# Shaping an antibody against a bacterial esterase

The target is an esterase from Paenibacillaceae, or possibly one domain of it.

Target sequence: MSNSFEELAEQAQATFWGYVGFELEQLSEASATISLQLQPHHLNLLGIVHGGVFMTMLDNAMGLVIMHDPTLRAVTATMNTYFLTNISKGTIYCKAELLHRTKRTITMTASIYDDSNERLAYASGSYRLLT

The binder is an antibody Fv with this starting sequence: VH: QVQLVQSGAEVKKPGSSVKVSCKASGGSLSLVIISWVRQAPGQGLEWMGGILSTFGVINYAQKFQGRVTITADESTSTAYMELSSLRSEDTAVYYCARQLFRFGTITAMDIWGQGTMVTVSS VL: DIQMTQSPSTLSASVGDRVTITCRASQSIDDKLAWYQQKPGKAPKLLIYKASKLASGVPSRFSGSGSGTEFTLTISSLQPDDFATYYCQQYKKSPYTFGGGTKVEIK

This is the structural model for those sequences.
Amino acid sequence: MSNSFEELAEQAQATFWGYVGFELEQLSEASATISLQLQPHHLNLLGIVHGGVFMTMLDNAMGLVIMHDPTLRAVTATMNTYFLTNISKGTIYCKAELLHRTKRTITMTASIYDDSNERLAYASGSYRLLT
Amino acid sequence: QVQLVQSGAEVKKPGSSVKVSCKASGGSLSLVIISWVRQAPGQGLEWMGGILSTFGVINYAQKFQGRVTITADESTSTAYMELSSLRSEDTAVYYCARQLFRFGTITAMDIWGQGTMVTVSS
Amino acid sequence: DIQMTQSPSTLSASVGDRVTITCRASQSIDDKLAWYQQKPGKAPKLLIYKASKLASGVPSRFSGSGSGTEFTLTISSLQPDDFATYYCQQYKKSPYTFGGGTKVEIK
């Protein structure tokens, strides 16, 4: 195991999060923002951002809001994604917000924007609390 | 809102030890580095060390290695810094500060405690 | 350890002035640089992170730029509330070292 914060950070970056290249921009108990500098490997055969990249980004941003409370354990129950506008380069930002919480579920929303604050994708998600 | 609330001011004799507490009110120590920073009167800021208790990782600045002990109790959301073999040069305000640890990203110190004045005098 | 050299150490300015403070790292820290404001008797307050991002609630007259080894904090039009000491800090690699500070004083 690592003996430094940086070694542990490198091990954590060797996950899907790090492989895609996400960065954390803002986190609070009710919201999160992450970013991605688009690279050629994020694109599909048509040269626009792969829908799976959008879906992963939306899911990770919503998950960060849940993880802000480290006593919670949750799994994704459903996620409905709407792909609104294509993009091929630049930086994209995903903003997730807590919409509603019960004893057993958390309902989240998230949207992806470009540098001009134009909405590219949207999702609603439902997460089931395990604890 | 998360706040870092530190223990009160202390006056100590040379050769003794001081233990300063830092409680994360309204939050937890999970996936958080609690760093300790001191400031002698009229001087700049000096990082002493920090703890990421979720993974049991502690880092110390070399200058303080052997004299500082940093610990945490996740059940009370409280971190501690103990400095031993105190000298007059250790007279300073001691701050704790939060850095988030998320997916291998370590953030800047976004929340600071109010500071704890430690005065070492004979 | 990564040394942070901050200049100037003291700066005299008037309300409305454009103020520029520089910070140099002894090796590349990418964009892992923060700026803090500290007033006497108070804890430091985060102003800028990732070299150029404003922390929540920080006025837009504060801006940061730079990457690698050279960084700048700019206050576009100094206000009475801005007379304070400013510190840069790298958080690329522990120990998370600070610059020596810049005291901004009334001219």

The site spans a helix carrying F5, E6, L8 and A9, a hydrophobic patch of W17, L64 and M67, and a strand from E23 to S28. Binder residues are marked VH or VL, and unmarked residues are the target's. Numbering is sequential along each chain, not an antibody scheme.

All structures and outcomes here are computed predictions, not laboratory measurements. Each variant is built on and compared with the current lead, initially the starting Fv.

## CDR-H2 and the F5 helix

Q: VH G50 and VH I51 graze F5, VH L52 packs against it, and VH F55 rests on L8. What does VH G50R/I51E/L52F/F55W do?

A: It ranks far lower, and no reliable pose emerges. Added bulk and charge may crowd the hydrophobic pocket around F5, but no single swap can be blamed.

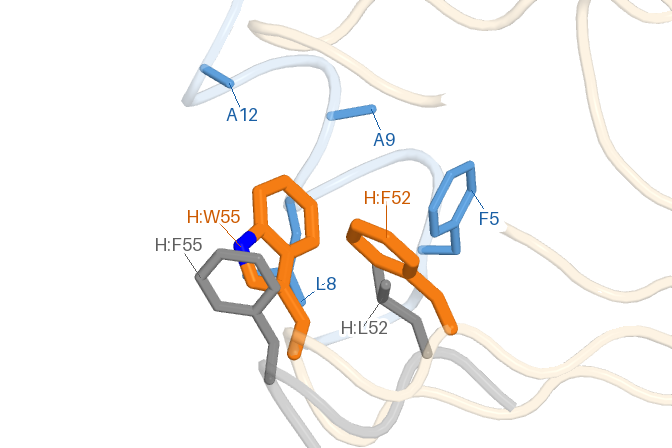
VH F55W and L52F near F5, L8, A9 and A12, with old side chains gray, new ones orange and target residues blue. These views use one predicted model apiece and draw its polar contacts as dashes; the text counts only contacts that most of the models share.

Q: What about VH G50F alone, replacing the glycine that brushes F5?

A: This is predicted to be deleterious, again without a dependable pose. Glycine probably leaves room that a large side chain would obstruct.

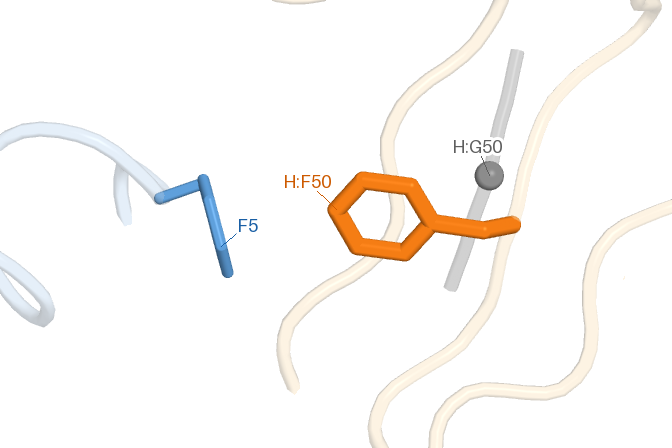
VH G50F beside F5.

## CDR-H3 and the hydrophobic patch

Q: VH L31 skims M67, VH F55 packs on L8, VH R102 lies against L24, L27 and L64, and VH T107 has no stable contact. How does VH L31F/F55Y/R102L/T107R fare?

A: It ranks about level, so the lead is unchanged. VH F31 has no steady partner, VH Y55 keeps L8, and VH L102 and VH R107 both meet L24. VL Y49 and VL K50 lose their bonds to E25. Gains and losses may cancel.

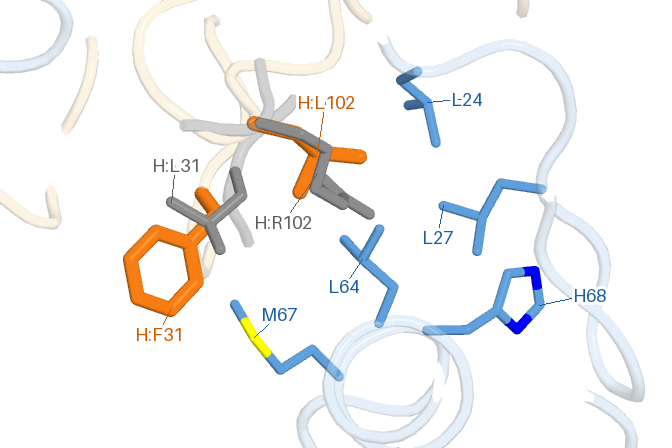
VH R102L and L31F with L24, L27, L64, M67 and H68.

Q: VH T107 makes no lasting contact. What happens with VH T107L alone?

A: The variant is predicted to bind much more tightly and becomes the current lead. VH L107 packs against L24, probably covering a nonpolar surface better than small, polar threonine can. VH R102 leaves L24 and L27 and hydrogen-bonds to the M67 backbone, while VH L52 gains L8 and VH S30 loosens from P70.

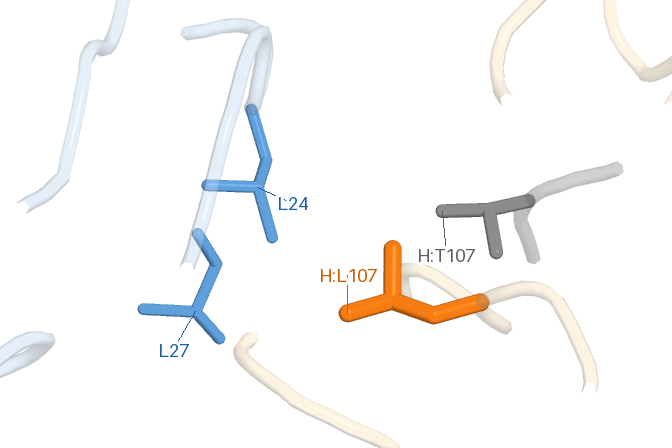
VH T107L near L24 and L27.

Q: VH F103 packs against W17, L64 and M67, and its backbone hydrogen-bonds to Q13 and W17. How does VH F103L compare?

A: Binding is predicted to be weaker. Leucine keeps W17 and L64 but loses M67 and the backbone bonds. The broad aromatic ring likely fills the patch better and helps position the loop.

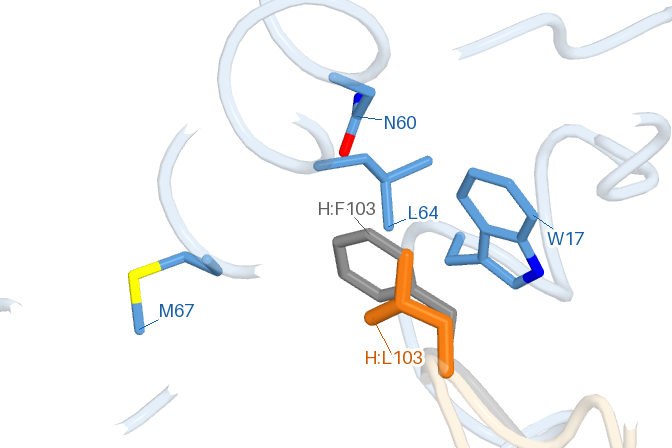
VH F103L among W17, N60, L64 and M67.

Q: VH S28 grazes P70 and T71, VH L100 grazes L27 and H68, VH R102 holds L64 and M67, and VH F103 sits on the W17 patch. What follows from VH S28T/L100E/R102K/F103L?

A: The variant ranks far lower. The pose shifts: VH T28 and VH E100 have no steady contact, VH K102 only brushes the target, and VH L103 lies against A12, W17 and L24. VH L107 loses L24. VH F103L is already unfavorable alone, and a charge at VH 100 may add to the cost.

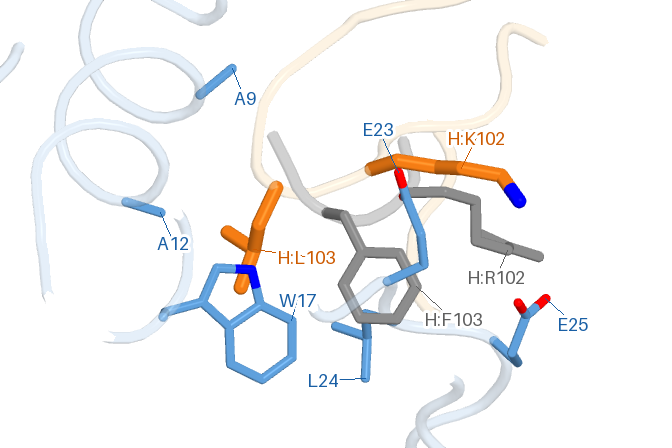
VH F103L and R102K near A12, W17 and L24, with the old binder laid onto the new pose.

Q: VH L100 skims L27 and H68, VH R102 engages L64 and M67, VH D110 brushes H68, and VL K50 forms a salt bridge with E25. What about VH L100V/R102P/D110M with VL K50Y?

A: The combination is predicted to be deleterious. VH V100 and VH M110 make only glancing contact. VH P102 keeps L64 without the M67 bond, VL Y50 trades the salt bridge for packing on L24, and VH F103 loses its bond to Q13. The missing polar contacts may explain the drop.

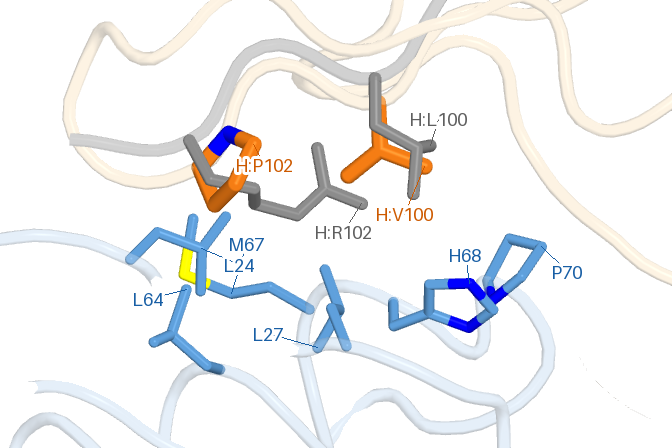
VH R102P and L100V near L27, L64, M67 and H68.

Q: VH L100 has only slight contact with L27 and H68. What does VH L100Q do?

A: It ranks far lower. Glutamine grazes the same residues, so the contacts do not explain the result. Leucine might support the loop's shape or suit a sheltered, nonpolar space.

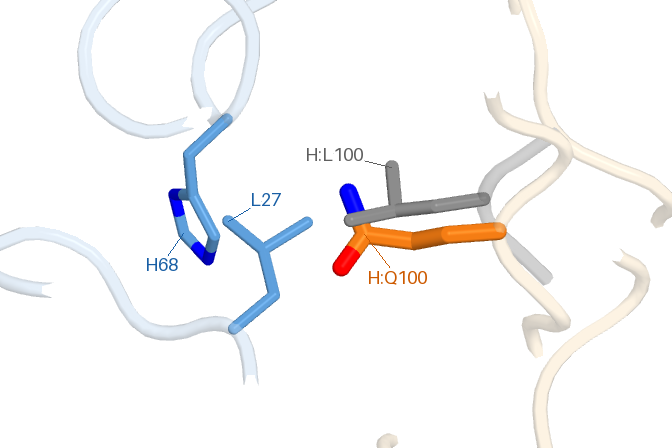
VH L100Q beside L27 and H68.

## The light chain and the acidic residues

Q: VL S94 hydrogen-bonds to E6 through both backbone and side chain. How does VL S94T fare?

A: The swap is predicted to be neutral and is not kept. Threonine preserves both bonds and adds packing on F5 and E6, while VL Y96 loses its bond to E6. Either small hydroxyl side chain seems to serve.

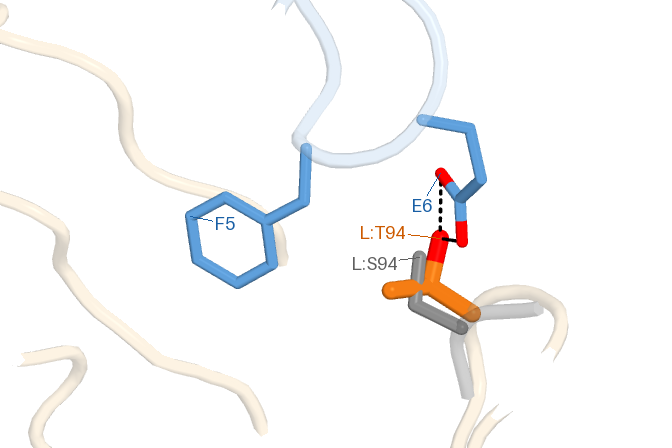
VL S94T with F5 and E6.

Q: VL K53 rests on E25, VL S56 has no steady partner, VL K93 packs on E6, and VL S94 bonds to E6. What comes of VL K53T/S56D/K93Y/S94T?

A: This variant ranks higher and becomes the current lead. VL T53 packs on Q26, VL D56 hydrogen-bonds to S28, VL Y93 only grazes E6, and VL T94 meets F5 and E6. VL K50 gains a salt bridge to E23, although VL D31 now sits near that like charge and VL Y96 loses its E6 bond. Broader contact along the strand may be the benefit, but no swap earns individual credit.

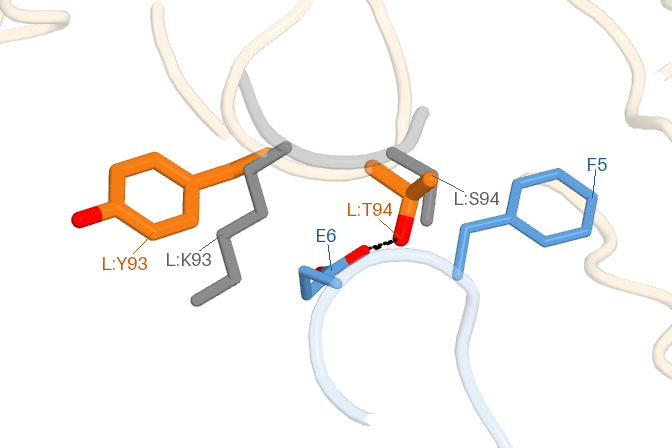
VL S94T and K93Y beside F5 and E6.

Q: VL K50 now forms salt bridges with E23 and E25. What is the effect of VL K50D?

A: Predicted binding is much weaker. Aspartate loses the bridges and merely brushes L24. A short acidic side chain is probably repelled by the glutamates that lysine reaches and attracts.

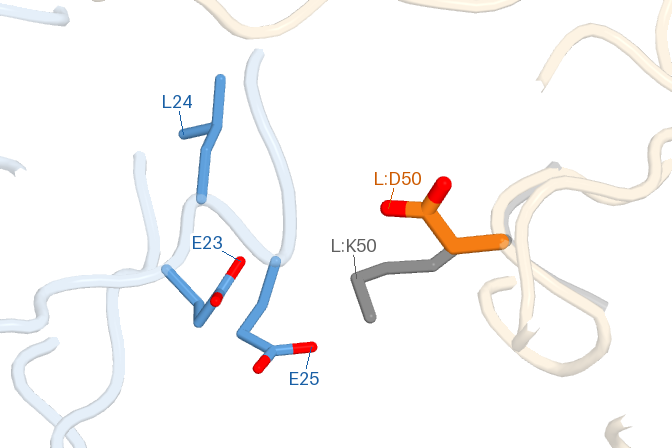
VL K50D near E23, L24 and E25.

## Around F5 and across the loops

Q: VH I51 grazes F5, VH V57 packs on S4 and F5, VH R98 brushes H68, and VL Y96 packs on F5. How does VH I51Y/V57F/R98K with VL Y96N compare?

A: It ranks far lower, and the pose moves. VH Y51 still grazes F5 and VH F57 spreads over N3, F5 and L8, but VH K98 and VL N96 have no stable contact. VH N59 loses its bond to the F5 backbone. Disruption of the F5 pocket plausibly outweighs new CDR-H3 contacts along the helix.

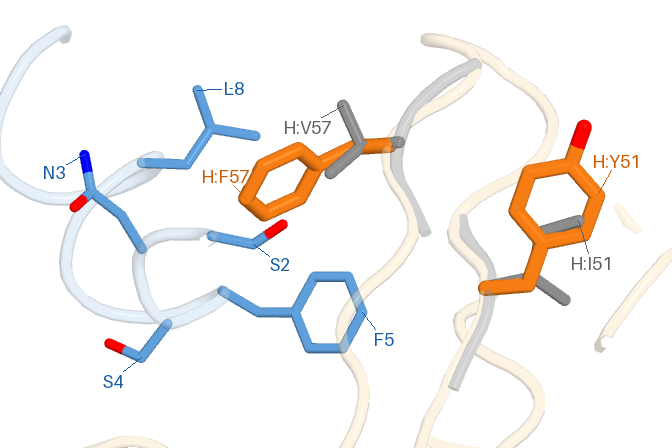
VH V57F and I51Y near N3, S4, F5 and L8, with the old binder laid onto the new pose.

Q: VH R102 holds L64 and M67, VH T105 packs on L24, VL T53 meets Q26, and VL T94 contacts F5 and E6. What about VH R102G/T105G with VL T53R/T94S?

A: These swaps are predicted to be deleterious together. In a shifted pose, the glycines make only faint contact and VH N59 loses its bonds to N3 and F5. VL R53 pairs with E25 and bonds to the target's Y93, while VL S94 keeps a backbone bond to E6. The glycines may cost packing and leave CDR-H3 too flexible.

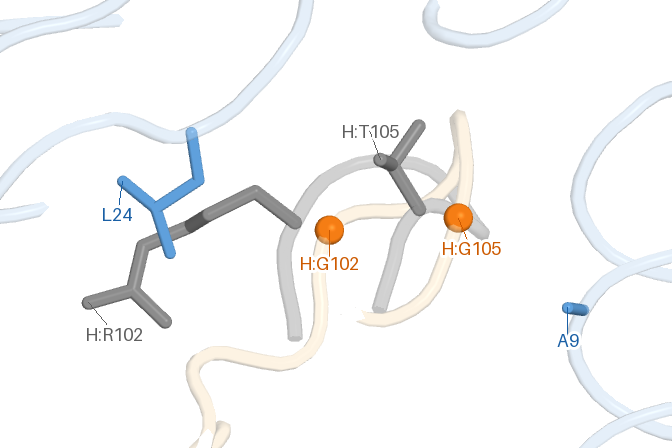
VH R102G and T105G near A9 and L24, with the old binder laid onto the new pose.

Q: VL Y93 just brushes E6. What does VL Y93T change?

A: The ranking holds about steady, and the lead stays. Threonine also grazes E6, so the ring seems dispensable. VH F103 loses its backbone bonds without an evident penalty.

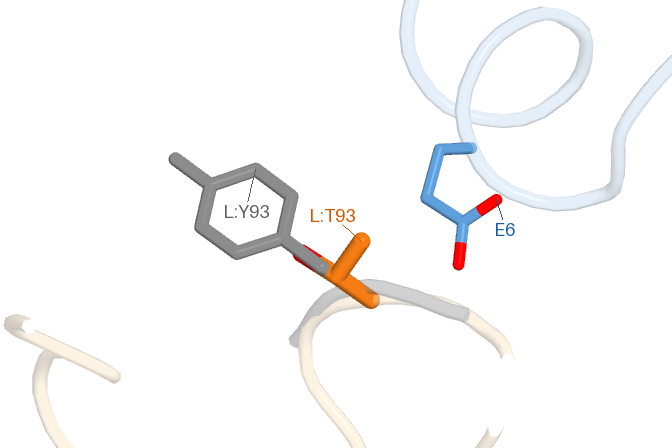
VL Y93T beside E6.

Q: VH I51 lightly touches F5. How does VH I51Q do?

A: It is predicted to be neutral and is not adopted. Glutamine keeps the light contact, while packing on L8 and A9 loosens elsewhere. This side chain probably contributes little directly.

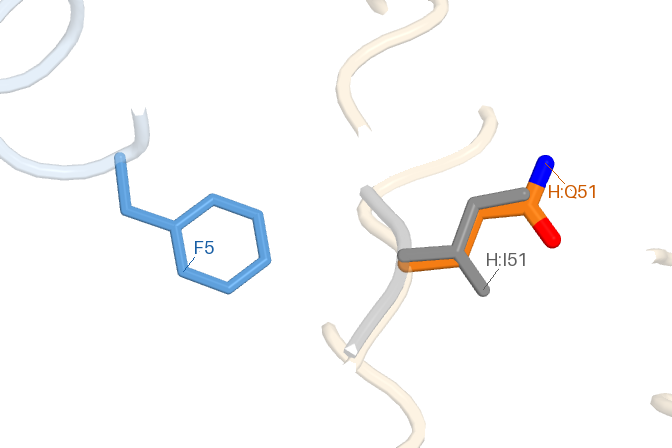
VH I51Q near F5.

Q: What if VL Y93, with its slight touch on E6, undergoes the swap VL Y93S?

A: The variant ranks alongside the current lead, which stays. Serine packs against E6 without a clear benefit, again suggesting a tolerant position.

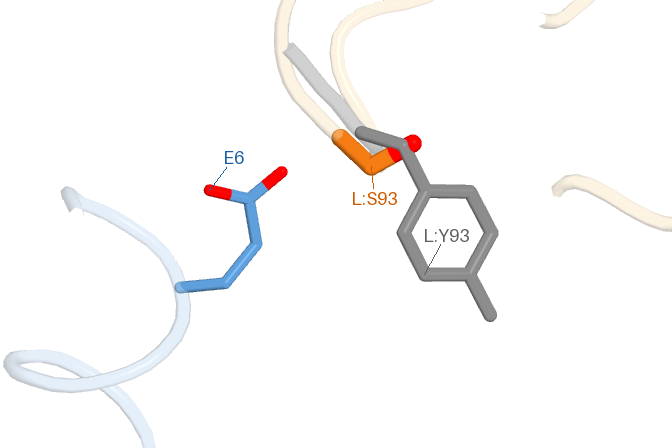
VL Y93S beside E6.

Q: VH S30 skims P70, VH V57 packs on S4 and F5, VL T53 meets Q26, and VL Y96 packs on F5. What results from VH S30G/V57S with VL T53I/Y96N?

A: It is predicted to bind far more weakly. VH G30 and VL I53 keep similar contacts, and VH S57 retains F5 while bonding to the N3 backbone. VL N96 loses F5, and VH L107 loses L27. Both variants carrying VL Y96N fall steeply, implicating the lost ring, although that swap is never tested alone.

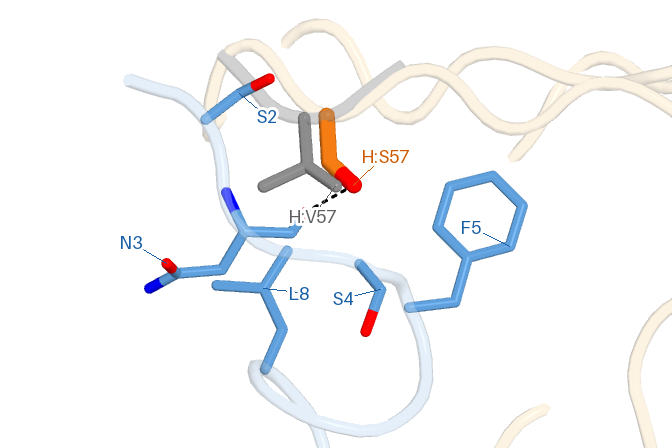
VH V57S near N3, S4, F5 and L8.

## What the target favors

The best design carries VH T107L and VL K53T/S56D/K93Y/S94T. It ranks far higher than the start, with a moderately confident predicted interface.

Final sequence: VH: QVQLVQSGAEVKKPGSSVKVSCKASGGSLSLVIISWVRQAPGQGLEWMGGILSTFGVINYAQKFQGRVTITADESTSTAYMELSSLRSEDTAVYYCARQLFRFGTILAMDIWGQGTMVTVSS VL: DIQMTQSPSTLSASVGDRVTITCRASQSIDDKLAWYQQKPGKAPKLLIYKASTLADGVPSRFSGSGSGTEFTLTISSLQPDDFATYYCQQYKYTPYTFGGGTKVEIK

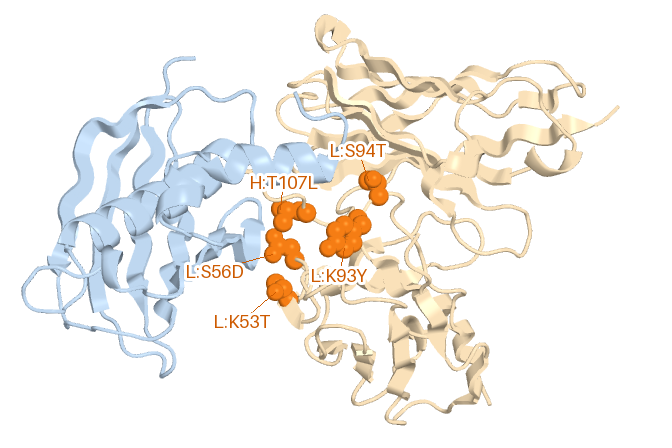
The whole final complex, with the target pale blue, the binder pale orange and side chains that differ from the start as orange spheres.

Around F5 and L8, the predictions favor a snug hydrophobic pocket formed by VH I33, L52, F55, V57, F101 and I106 with VL Y96. VH N59 bonds to the target backbone, and a small hydroxyl side chain at VL 94 meets E6.

In CDR-H3, they favor leucine at VH 107 against L24 and L27, the clearest single gain, along with phenylalanine at VH 103 against W17 and L64, and leucine at VH 100. Along the strand, they favor a positive charge at VL 50 facing E23 and E25. VL T53 and VL D56 may help by reaching Q26 and S28, while VL 93 tolerates several side chains.

The predictions argue against bulk at VH 50, polarity at VH 100, leucine at VH 103 and an acid at VL 50. Less directly, they also disfavor glycines at VH 102 and 105 and losing the ring at VL 96.